Q: The target is MerD, an HTH-type transcriptional regulator from Acinetobacter calcoaceticus: MSAYTVSRLALDAGVSVHIVRDYLLRGLLRPVACTTGGYGLFDDTALQRLRFVRAAFEAGIGLDALARLCRALDAADGDGASAQLAVLRQLVERRREALASLEMQLAAMPTEPAQHAESLP

The starting design is an antibody Fv: VH: EVQLVQSGAEVKKPGASVKVSCKASGYTFTDLIIHWVRQAPGQGLEWIGGIIPKSGETKYRQKFQGRVTMTADTSTSTVYMELSSLRSEDTAVYYCARIGGIDEVLEDPDPRHVWGQGTLVTVSS VL: DVQVTQSPSSLSASVGDRVTITCRSSQSVLFDEEFNALSWYLHKPGKAPQLLIYEAKYRASGVPDRFSGSGSGTDFTLTISSLQPEDFATYYCMQILQAPLTFGQGTKVEIK

In silico complex, binder last:
């Protein structure tokens, strides 16, 4: 059985321990077990969720929307989870469209100084 | 509000058993360890053990192994600690408590550091 | 098992004094090579224990700034920078690294 501590989970996901603990506070992650003193132990499912949340966050999706999805999933609220997934899909699509538009603008951006009319014969 | 509310004071004779209840409210009960700690008159705090209510898994301090039984009833959000073969030195205030690490899932209100009001158990002939 | 020893067992101090209490564990209580699994509690007669400091140095919610914790590994200190009348109590350190969870024997702080 794979069991991760907070530090190992953070290492394998490429984030700081502070990010993992912040995500616990926000309801984005849950331990599979705790030590008697309340230190979390995590499994591969937690690592997969952490990676998902990080990818979504780095794509510009807010942590509040992600937390609502995670809480619905953890509560086995199928209707709530479906609603949150629809919201997230819409957010992702809007951001994809915005990035595509920006990419076109960058590709069209001149890299040379403009020629003045007086510099022509 | 997160609360742990314990049953009332008990007076017992040596050799008897006592069962103290601890009812939790204001948080999601099932996954978080409930600990039991006691303080005998003139003595310090002593950890007895703990229980995870959902699974029923327990850990006991060795000196209590064989005399203590902790159980949980998830339908009433209540844990119990039963101590048998009582001696005068078992006279103490018994507390149920959340002794949480930082890694437990935070709820609002926070369930990680809550103690019951204590239950005085007096063992005298 | 991890043994935890406090010093002093008792002390008398005046309002406004700086008070220090030390706690030593028989082995390191460093969890995961980063986190000191040591807490400090305040306990008054007739009341439940109150968490003051967790992970050796972080104040619990609502705990006044005059309380601070320091240390690492096996040696820890609780400091009260300016003792107040409500700080008359017994203080305990507690290791939570591993079962059995263990408390120091306590330090009784008496106001002169």
């Amino acid at each position: 059985m794979s069991a991760y501590t907070v530090s190992r989970l953070a290492l394998d996901a490429g984030v700081s321990v502070h990010i993992v603990r912040d995500y616990l506070l926000r309801g984005l992650l849950r331990p599979v077990a705790c030590t008697t003193g309340g230190y979390g132990l995590f499994d591969d499912t937690a690592l997969q969720r952490l990676r998902f949340v990080r990818a979504a966050f780095e794509a510009g999706i807010g942590l509040d929307a992600l937390a609502r999805l995670c809480r619905a999933l953890d509560a086995a609220d199928g209707d709530g989870a479906s609603a949150q997934l629809a919201v997230l899909r819409q957010l992702v699509e809007r951001r994809r469209e915005a990035l595509a538009s920006l990419e076109m603008q960058l590709a069209a951006m001149p890299t040379e100084p403009a020629q003045h009319a007086e510099s022509l014969p | 509000e997160v609360q742990l509310v314990q049953s009332g004071a008990e007076v017992k004779k040596p050799g008897a058993s006592v069962k103290v209840s601890c009812k939790a409210s204001g948080y999601t009960f099932t996954d978080l360890i409930i600990h039991w700690v006691r303080q005998a008159p003139g003595q310090g705090l002593e950890w007895i053990g703990g229980i995870i209510p959902k699974s029923g898994e327990t850990k006991y301090r060795q000196k209590f192994q064989g005399r203590v039984t902790m159980t949980a009833d998830t339908s009433t959000s209540t844990v119990y600690m039963e101590l048998s073969s009582l001696r005068s030195e078992d006279t103490a205030v018994y507390y149920c408590a959340r002794i949480g690490g930082i890694d437990e899932v935070l709820e609002d209100p926070d369930p990680r550091h809550v103690w019951g009001q204590g239950t005085l158990v007096t063992v005298s002939s | 098992d991890v043994q935890v020893t406090q010093s002093p067992s008792s002390l008398s101090a005046s309002v406004g004094d700086r008070v220090t209490i030390t706690c030593r564990s028989s082995q390191s209580v460093l969890f995961d090579e980063e986190f000191n699994a040591l807490s400090w509690y305040l306990h008054k007669p007739g009341k439940a224990p109150q968490l003051l400091i967790y992970e050796a140095k972080y104040r619990a919610s609502g705990v006044p700034d005059r309380f601070s914790g320091s240390g690492s590994g096996t040696d820890f200190t609780l400091t009260i920078s300016s003792l107040q009348p409500e700080d008359f109590a017994t203080y305990y350190c507690m290791q939570i690294l591993q079962a059995p969870l263990t408390f120091g024997q306590g330090t009784k702080v008496e106001i002169k």

How does it sit on the target?

A: All structures and binding effects here come from modeling, with no experimental test. Numbering runs sequentially along each chain, and antibody residues are marked heavy or light.

MerD's T36–G37 turn, between two strands, lies against heavy I33, heavy H35 and CDR-L3. Light-chain side chains surround target Y39, while light D32 hydrogen-bonds to target T5 and S7. Heavy D103 and light E55 form salt bridges with R21 on a target helix.

Q: What does light F35→I do in CDR-L1?

A: The predicted effect is neutral, so the parent sequence, the best design so far, stays. Phenylalanine rests on target V17 and R21, whereas isoleucine meets Y39. Contacts also come and go in the heavy chain, and the exchanges seem to balance.

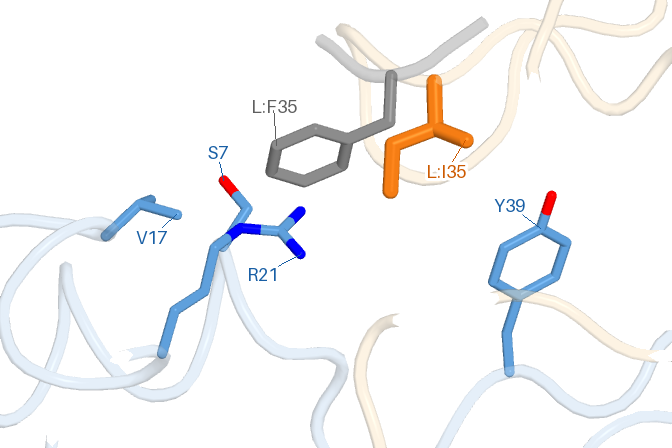
Light F35→I near target V17, R21 and Y39, with the old side chain gray, the new one orange and target residues blue. Dashes in these pictures mark polar contacts in a single prediction; some don't hold up in repeat predictions, and the text doesn't count them.

Q: What about heavy G100→V + light F35→V + light A37→P?

A: This mutant has a negative predicted effect and is dropped. The original residues lie near target G37, V17, R21 and Y39, but the mutant cannot be placed reliably, so no contact explains the result.

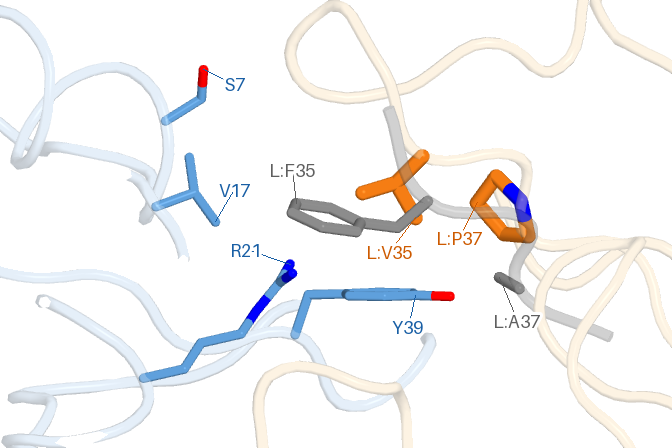
Light F35→V + light A37→P near target V17, R21 and Y39.

Q: And heavy I102→W + heavy L106→W + light D32→F?

A: The predicted effect is negative, and the parent sequence stands. Bulky rings replace two CDR-H3 residues touching target R21 and L25, plus the aspartate bonded to T5 and S7. Phenylalanine cannot make those side-chain hydrogen bonds, but without a dependable pose the cause remains uncertain.

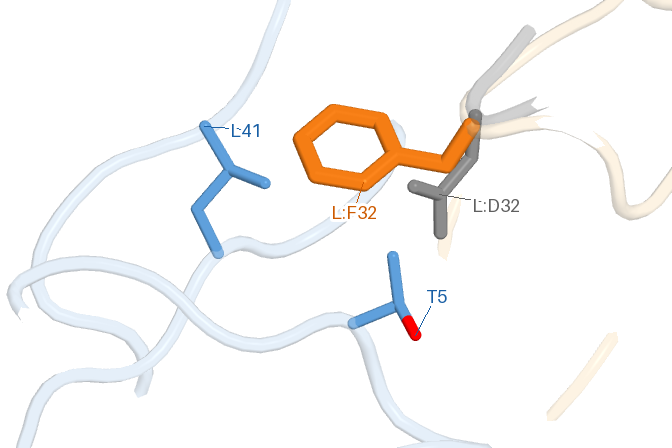
Light D32→F near target T5 and L41, with the old binder overlaid on the new pose.

Q: How does light I96→N fare in CDR-L3?

A: Its predicted effect is positive, making this the parent sequence. Isoleucine simply leans on target G37 and Y39. Asparagine stays against G37 and hydrogen-bonds to its backbone. Glycine leaves its backbone accessible, which probably suits a polar partner.

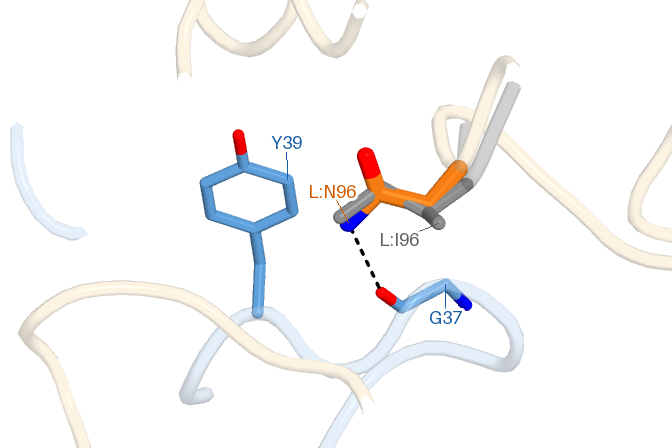
Light I96→N beside target G37 and Y39.

Q: What happens with light A37→P alone?

A: The predicted effect is neutral, and alanine stays. Both residues touch target Y39, so proline's rigidity apparently adds little to CDR-L1.

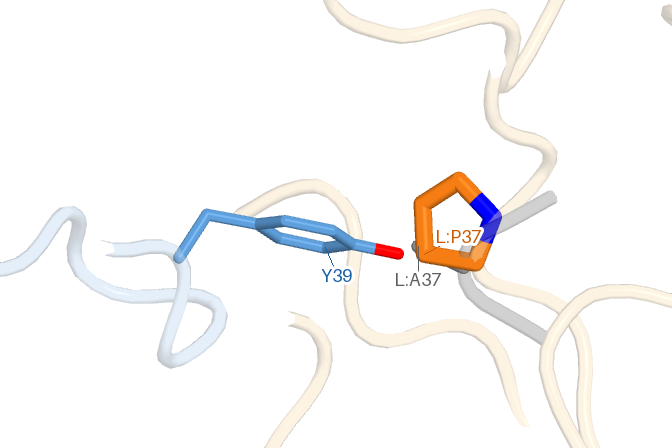
Light A37→P beside target Y39.

Q: What about heavy I33→W + heavy D103→N + heavy E104→I?

A: Together they have a positive predicted effect, and all are kept. In CDR-H1, isoleucine's contact with target C34 gives way to tryptophan lying on T36 and hydrogen-bonding to the T35 backbone. In CDR-H3, the two acids only graze MerD in the parent sequence. Now asparagine bonds to the target G40 backbone and touches V6 and Y39, while isoleucine covers P31, Y39 and G40.

Neutral side chains are easier to bury, which may help, but the pose shifts too, and no single change can take the credit.

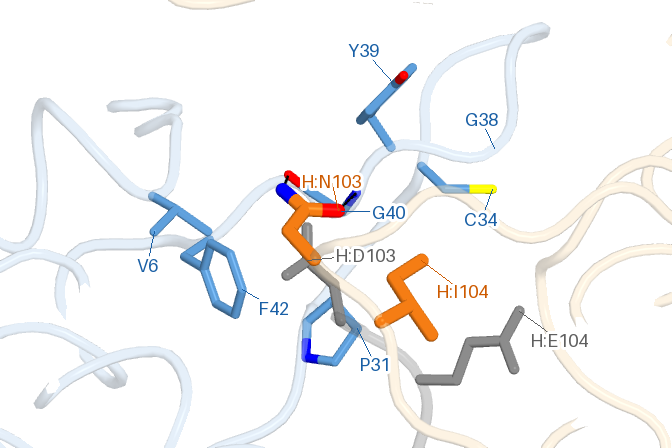
Heavy D103→N + heavy E104→I among target V6, P31, Y39 and G40.

Q: And heavy I52→Y in CDR-H2?

A: The predicted effect is slightly positive, enough to carry it forward. Isoleucine has no consistent contact, while the longer tyrosine reaches target C34 and hydrogen-bonds to its backbone. Heavy K54 also gains a bond to the target V32 backbone, so the benefit may come from engaging this strand.

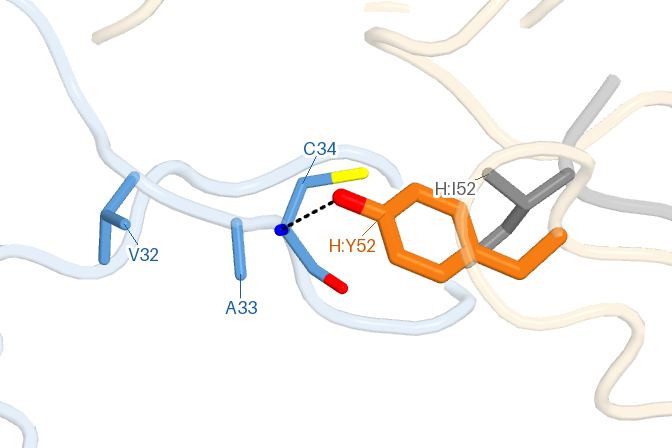
Heavy I52→Y alongside target V32, A33 and C34.

Q: What does light F35→V do by itself?

A: Valine has a positive predicted effect and joins the parent sequence. Phenylalanine touches target V6, R21 and Y39, whereas valine keeps only Y39, so added contact cannot explain the gain. A smaller residue may fit this pose more easily, though isoleucine is neutral in the starting design.

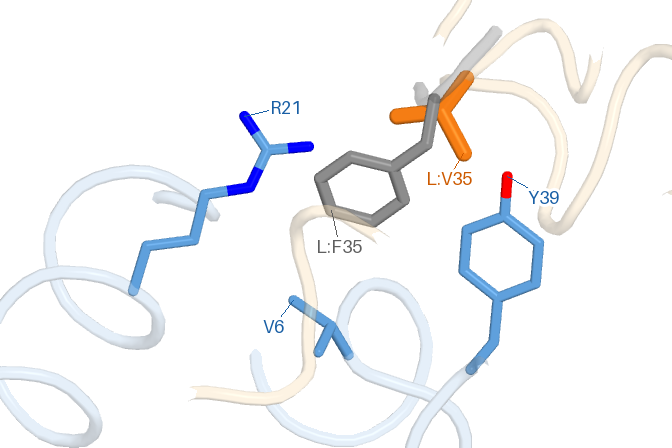
Light F35→V near target V6, R21 and Y39.

Q: How about heavy I102→G?

A: Here the predicted effect is negative, so the mutant is set aside. Either residue only brushes MerD, but heavy I104 loses target P31 and C34, and heavy V105 loses target L24. Glycine may loosen CDR-H3 in this particular sequence.

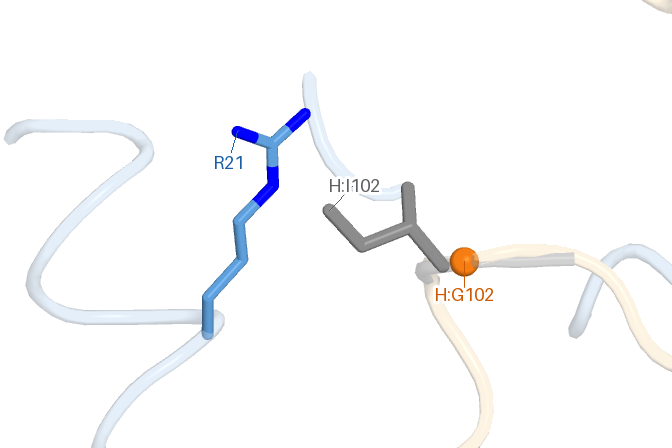
Heavy I102→G near target R21.

Q: And heavy L32→F + heavy I102→K + light N36→D?

A: The combination is predicted to be neutral and is not kept. Phenylalanine largely gives up leucine's contact with target C34, and light position 36 remains marginal. Lysine reaches target R21, but repulsion between their positive charges may offset that contact.

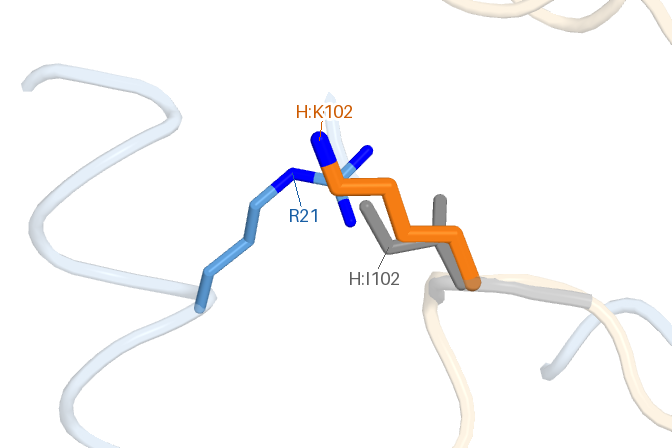
Heavy I102→K beside target R21.

Q: What comes of heavy G100→V + heavy I102→G + light F31→Y?

A: The predicted effect is positive, and all three enter the parent sequence. Both heavy positions hardly meet MerD before or after, while the light-chain ring keeps target Y39 and leaves T35. Heavy W33 gains a bond to the target backbone as heavy Y52 loses one, so the contacts explain little. Since the glycine is unfavorable alone, context matters, and valine perhaps restrains the loop that glycine frees.

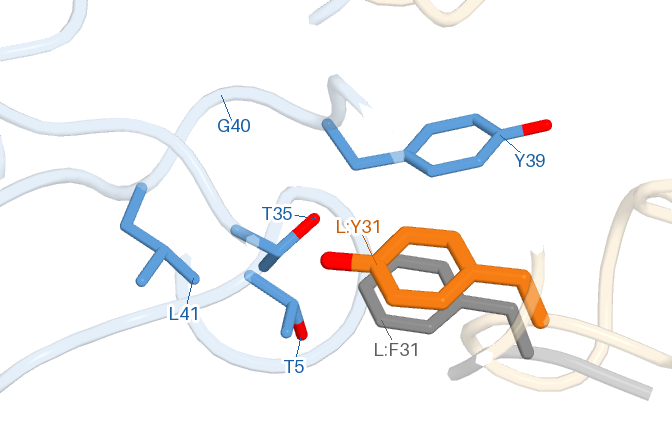
Light F31→Y near target T5, T35 and Y39.

Q: What about light Y31→V + light E34→L + light N96→F?

A: A negative predicted effect rules this mutant out. Valine still touches target Y39, but leucine trades glutamate's salt bridge with target R21 for packing on H18 and R21. Phenylalanine forfeits the hydrogen bond to target G37. Nonpolar contact seems a poor substitute for these polar links, though the changes are not separated.

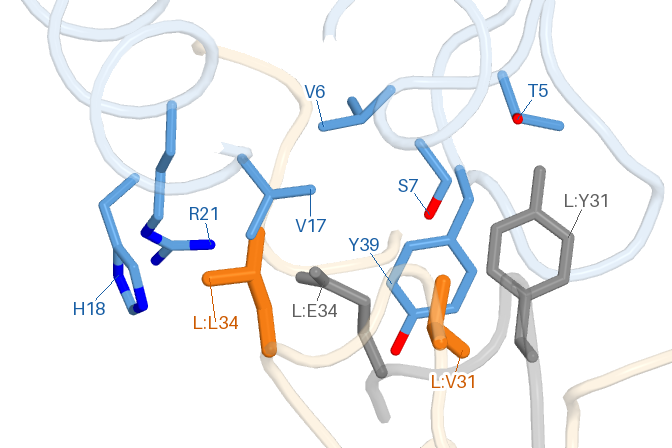
Light E34→L + light Y31→V near target V17, H18, R21 and Y39.

Q: And the reversal, heavy W33→I?

A: Its predicted effect is neutral, and tryptophan remains. Isoleucine still touches target C34 and T36 but lacks the hydrogen bonds to the C34 and T35 backbone. Those bonds appear dispensable in this sequence.

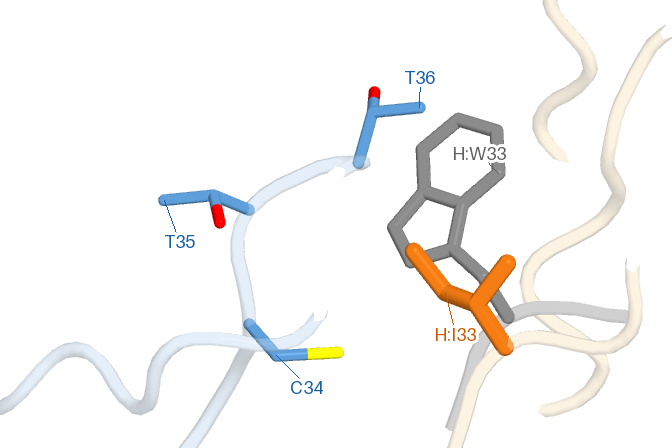
Heavy W33→I against target C34, T35 and T36.

Q: How does heavy V105→F fare in CDR-H3?

A: The effect is predicted to be negative, so valine stays. Valine nestles against both L24 and L25 on the target helix, while phenylalanine meets only L25, and heavy I104 loses target P31. The ring is probably too large for this spot.

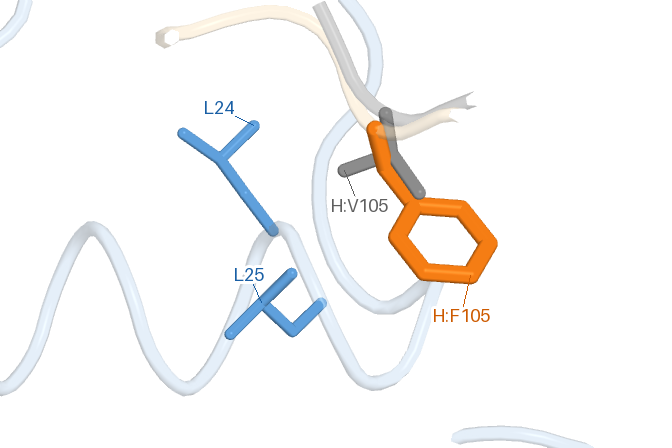
Heavy V105→F beside target L24 and L25.

Q: What about light V29→L + light N36→D + light A37→P?

A: These CDR-L1 changes have a neutral predicted effect and are left behind. The first two positions have no lasting contact with MerD either way, and proline touches target Y39 as alanine does.

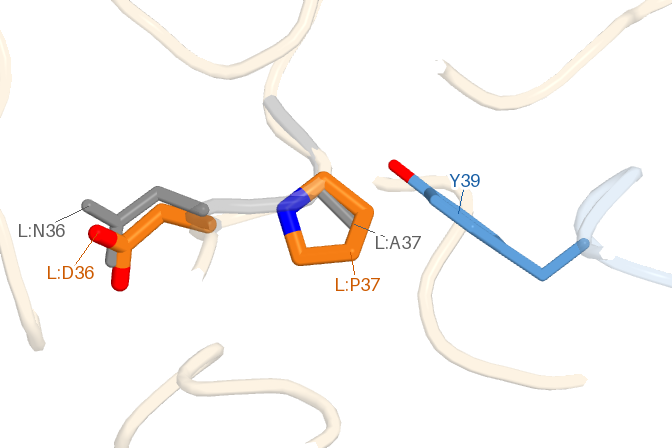
Light A37→P + light N36→D near target Y39.

Q: And light Y31→F?

A: The predicted effect is neutral, leaving tyrosine in place. Both rings rest on target Y39, so the hydroxyl seems unnecessary. That suggests the earlier gain owes more to heavy G100→V + heavy I102→G.

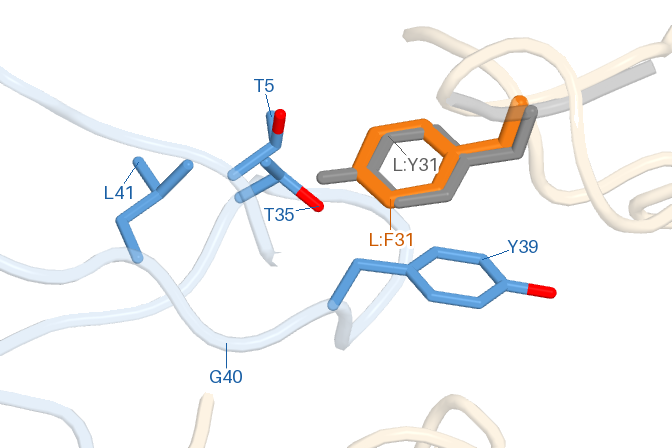
Light Y31→F near target T5, T35 and Y39.

Q: What happens with heavy V105→L + light D32→T + light E34→Y?

A: With a negative predicted effect, this mutant is discarded. Leucine loses target L24, and threonine gives up aspartate's hydrogen bonds to target T5, V6 and S7. Tyrosine replaces the salt bridge to target R21 with a hydrogen bond, although light E55 gains a bridge there. Any of the three could contribute.

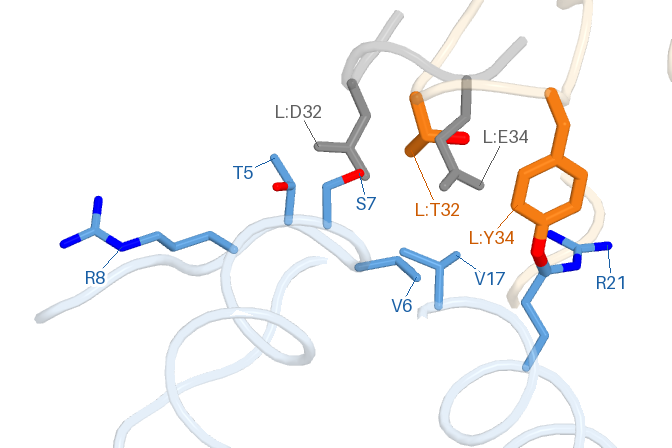
Light D32→T + light E34→Y near target T5, S7, V17 and R21.

Q: How about light N96→H?

A: Histidine's predicted effect is neutral, so asparagine is retained. Packing moves from target G37 to Y39, but the hydrogen bond to the G37 backbone survives, supporting the idea that this bond is what matters here.

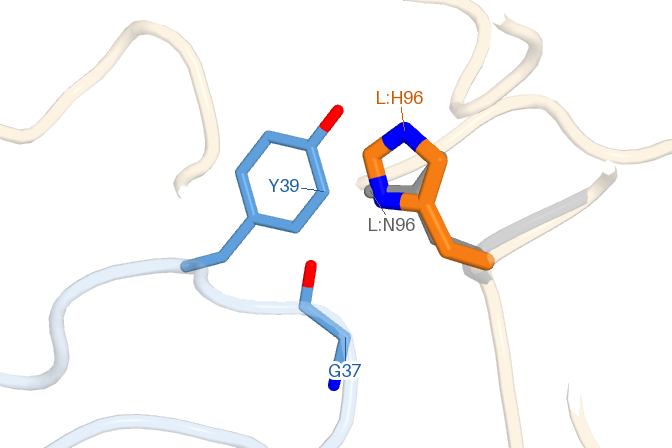
Light N96→H beside target G37 and Y39.

Q: And light D32→Q?

A: The predicted effect is negative, and aspartate stays. It hydrogen-bonds to target T5 and S7 and to the backbone of V6 and S7, whereas glutamine merely touches T5. A helix begins here, and its free backbone NH groups likely favor a short, negatively charged partner.

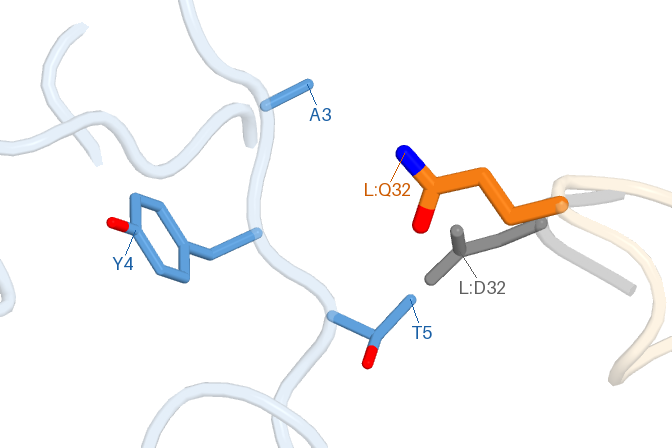
Light D32→Q near target A3, Y4 and T5, with the old binder overlaid on the new pose.

Q: Which design comes out best overall?

A: It carries heavy I33→W + I52→Y + G100→V + I102→G + D103→N + E104→I and light F31→Y + F35→V + I96→N. Its predicted improvement over the start is large, and its interface is modeled with confidence.

Its sequence is: VH: EVQLVQSGAEVKKPGASVKVSCKASGYTFTDLWIHWVRQAPGQGLEWIGGIYPKSGETKYRQKFQGRVTMTADTSTSTVYMELSSLRSEDTAVYYCARIVGGNIVLEDPDPRHVWGQGTLVTVSS VL: DVQVTQSPSSLSASVGDRVTITCRSSQSVLYDEEVNALSWYLHKPGKAPQLLIYEAKYRASGVPDRFSGSGSGTDFTLTISSLQPEDFATYYCMQNLQAPLTFGQGTKVEIK

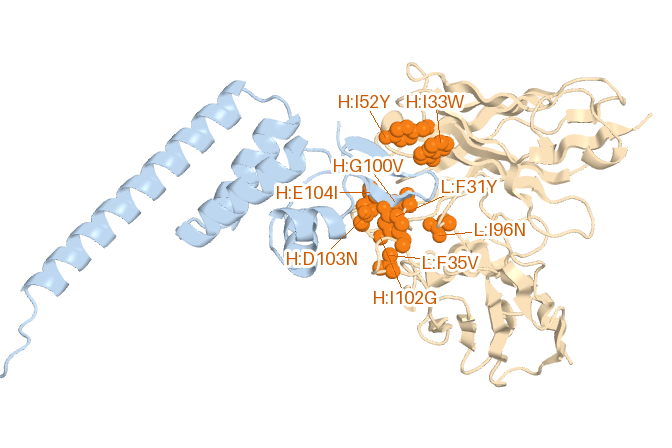
The final complex, with MerD pale blue, the antibody pale orange and side chains that differ from the start as orange spheres.

Q: What does MerD want from a binder?

A: The predictions favor polar partners for its exposed backbone: light D32 at the start of the target helix, asparagine or histidine at light 96 for target G37, heavy H35 for target T36, and heavy N103 for target G40. Light E34 supplies a countercharge for target R21, though neither it nor those two heavy residues is examined alone.

For packing, they favor compact side chains, with heavy V105 on target L24 and L25, heavy I104 on target P31, and light V35 on target Y39. Tyrosine at heavy 52 helps slightly. Heavy 33 accepts tryptophan or isoleucine, and light 31 tyrosine or phenylalanine.

They argue against replacing light D32, enlarging heavy V105, making light 34 and 96 nonpolar together, or introducing heavy G102 on its own.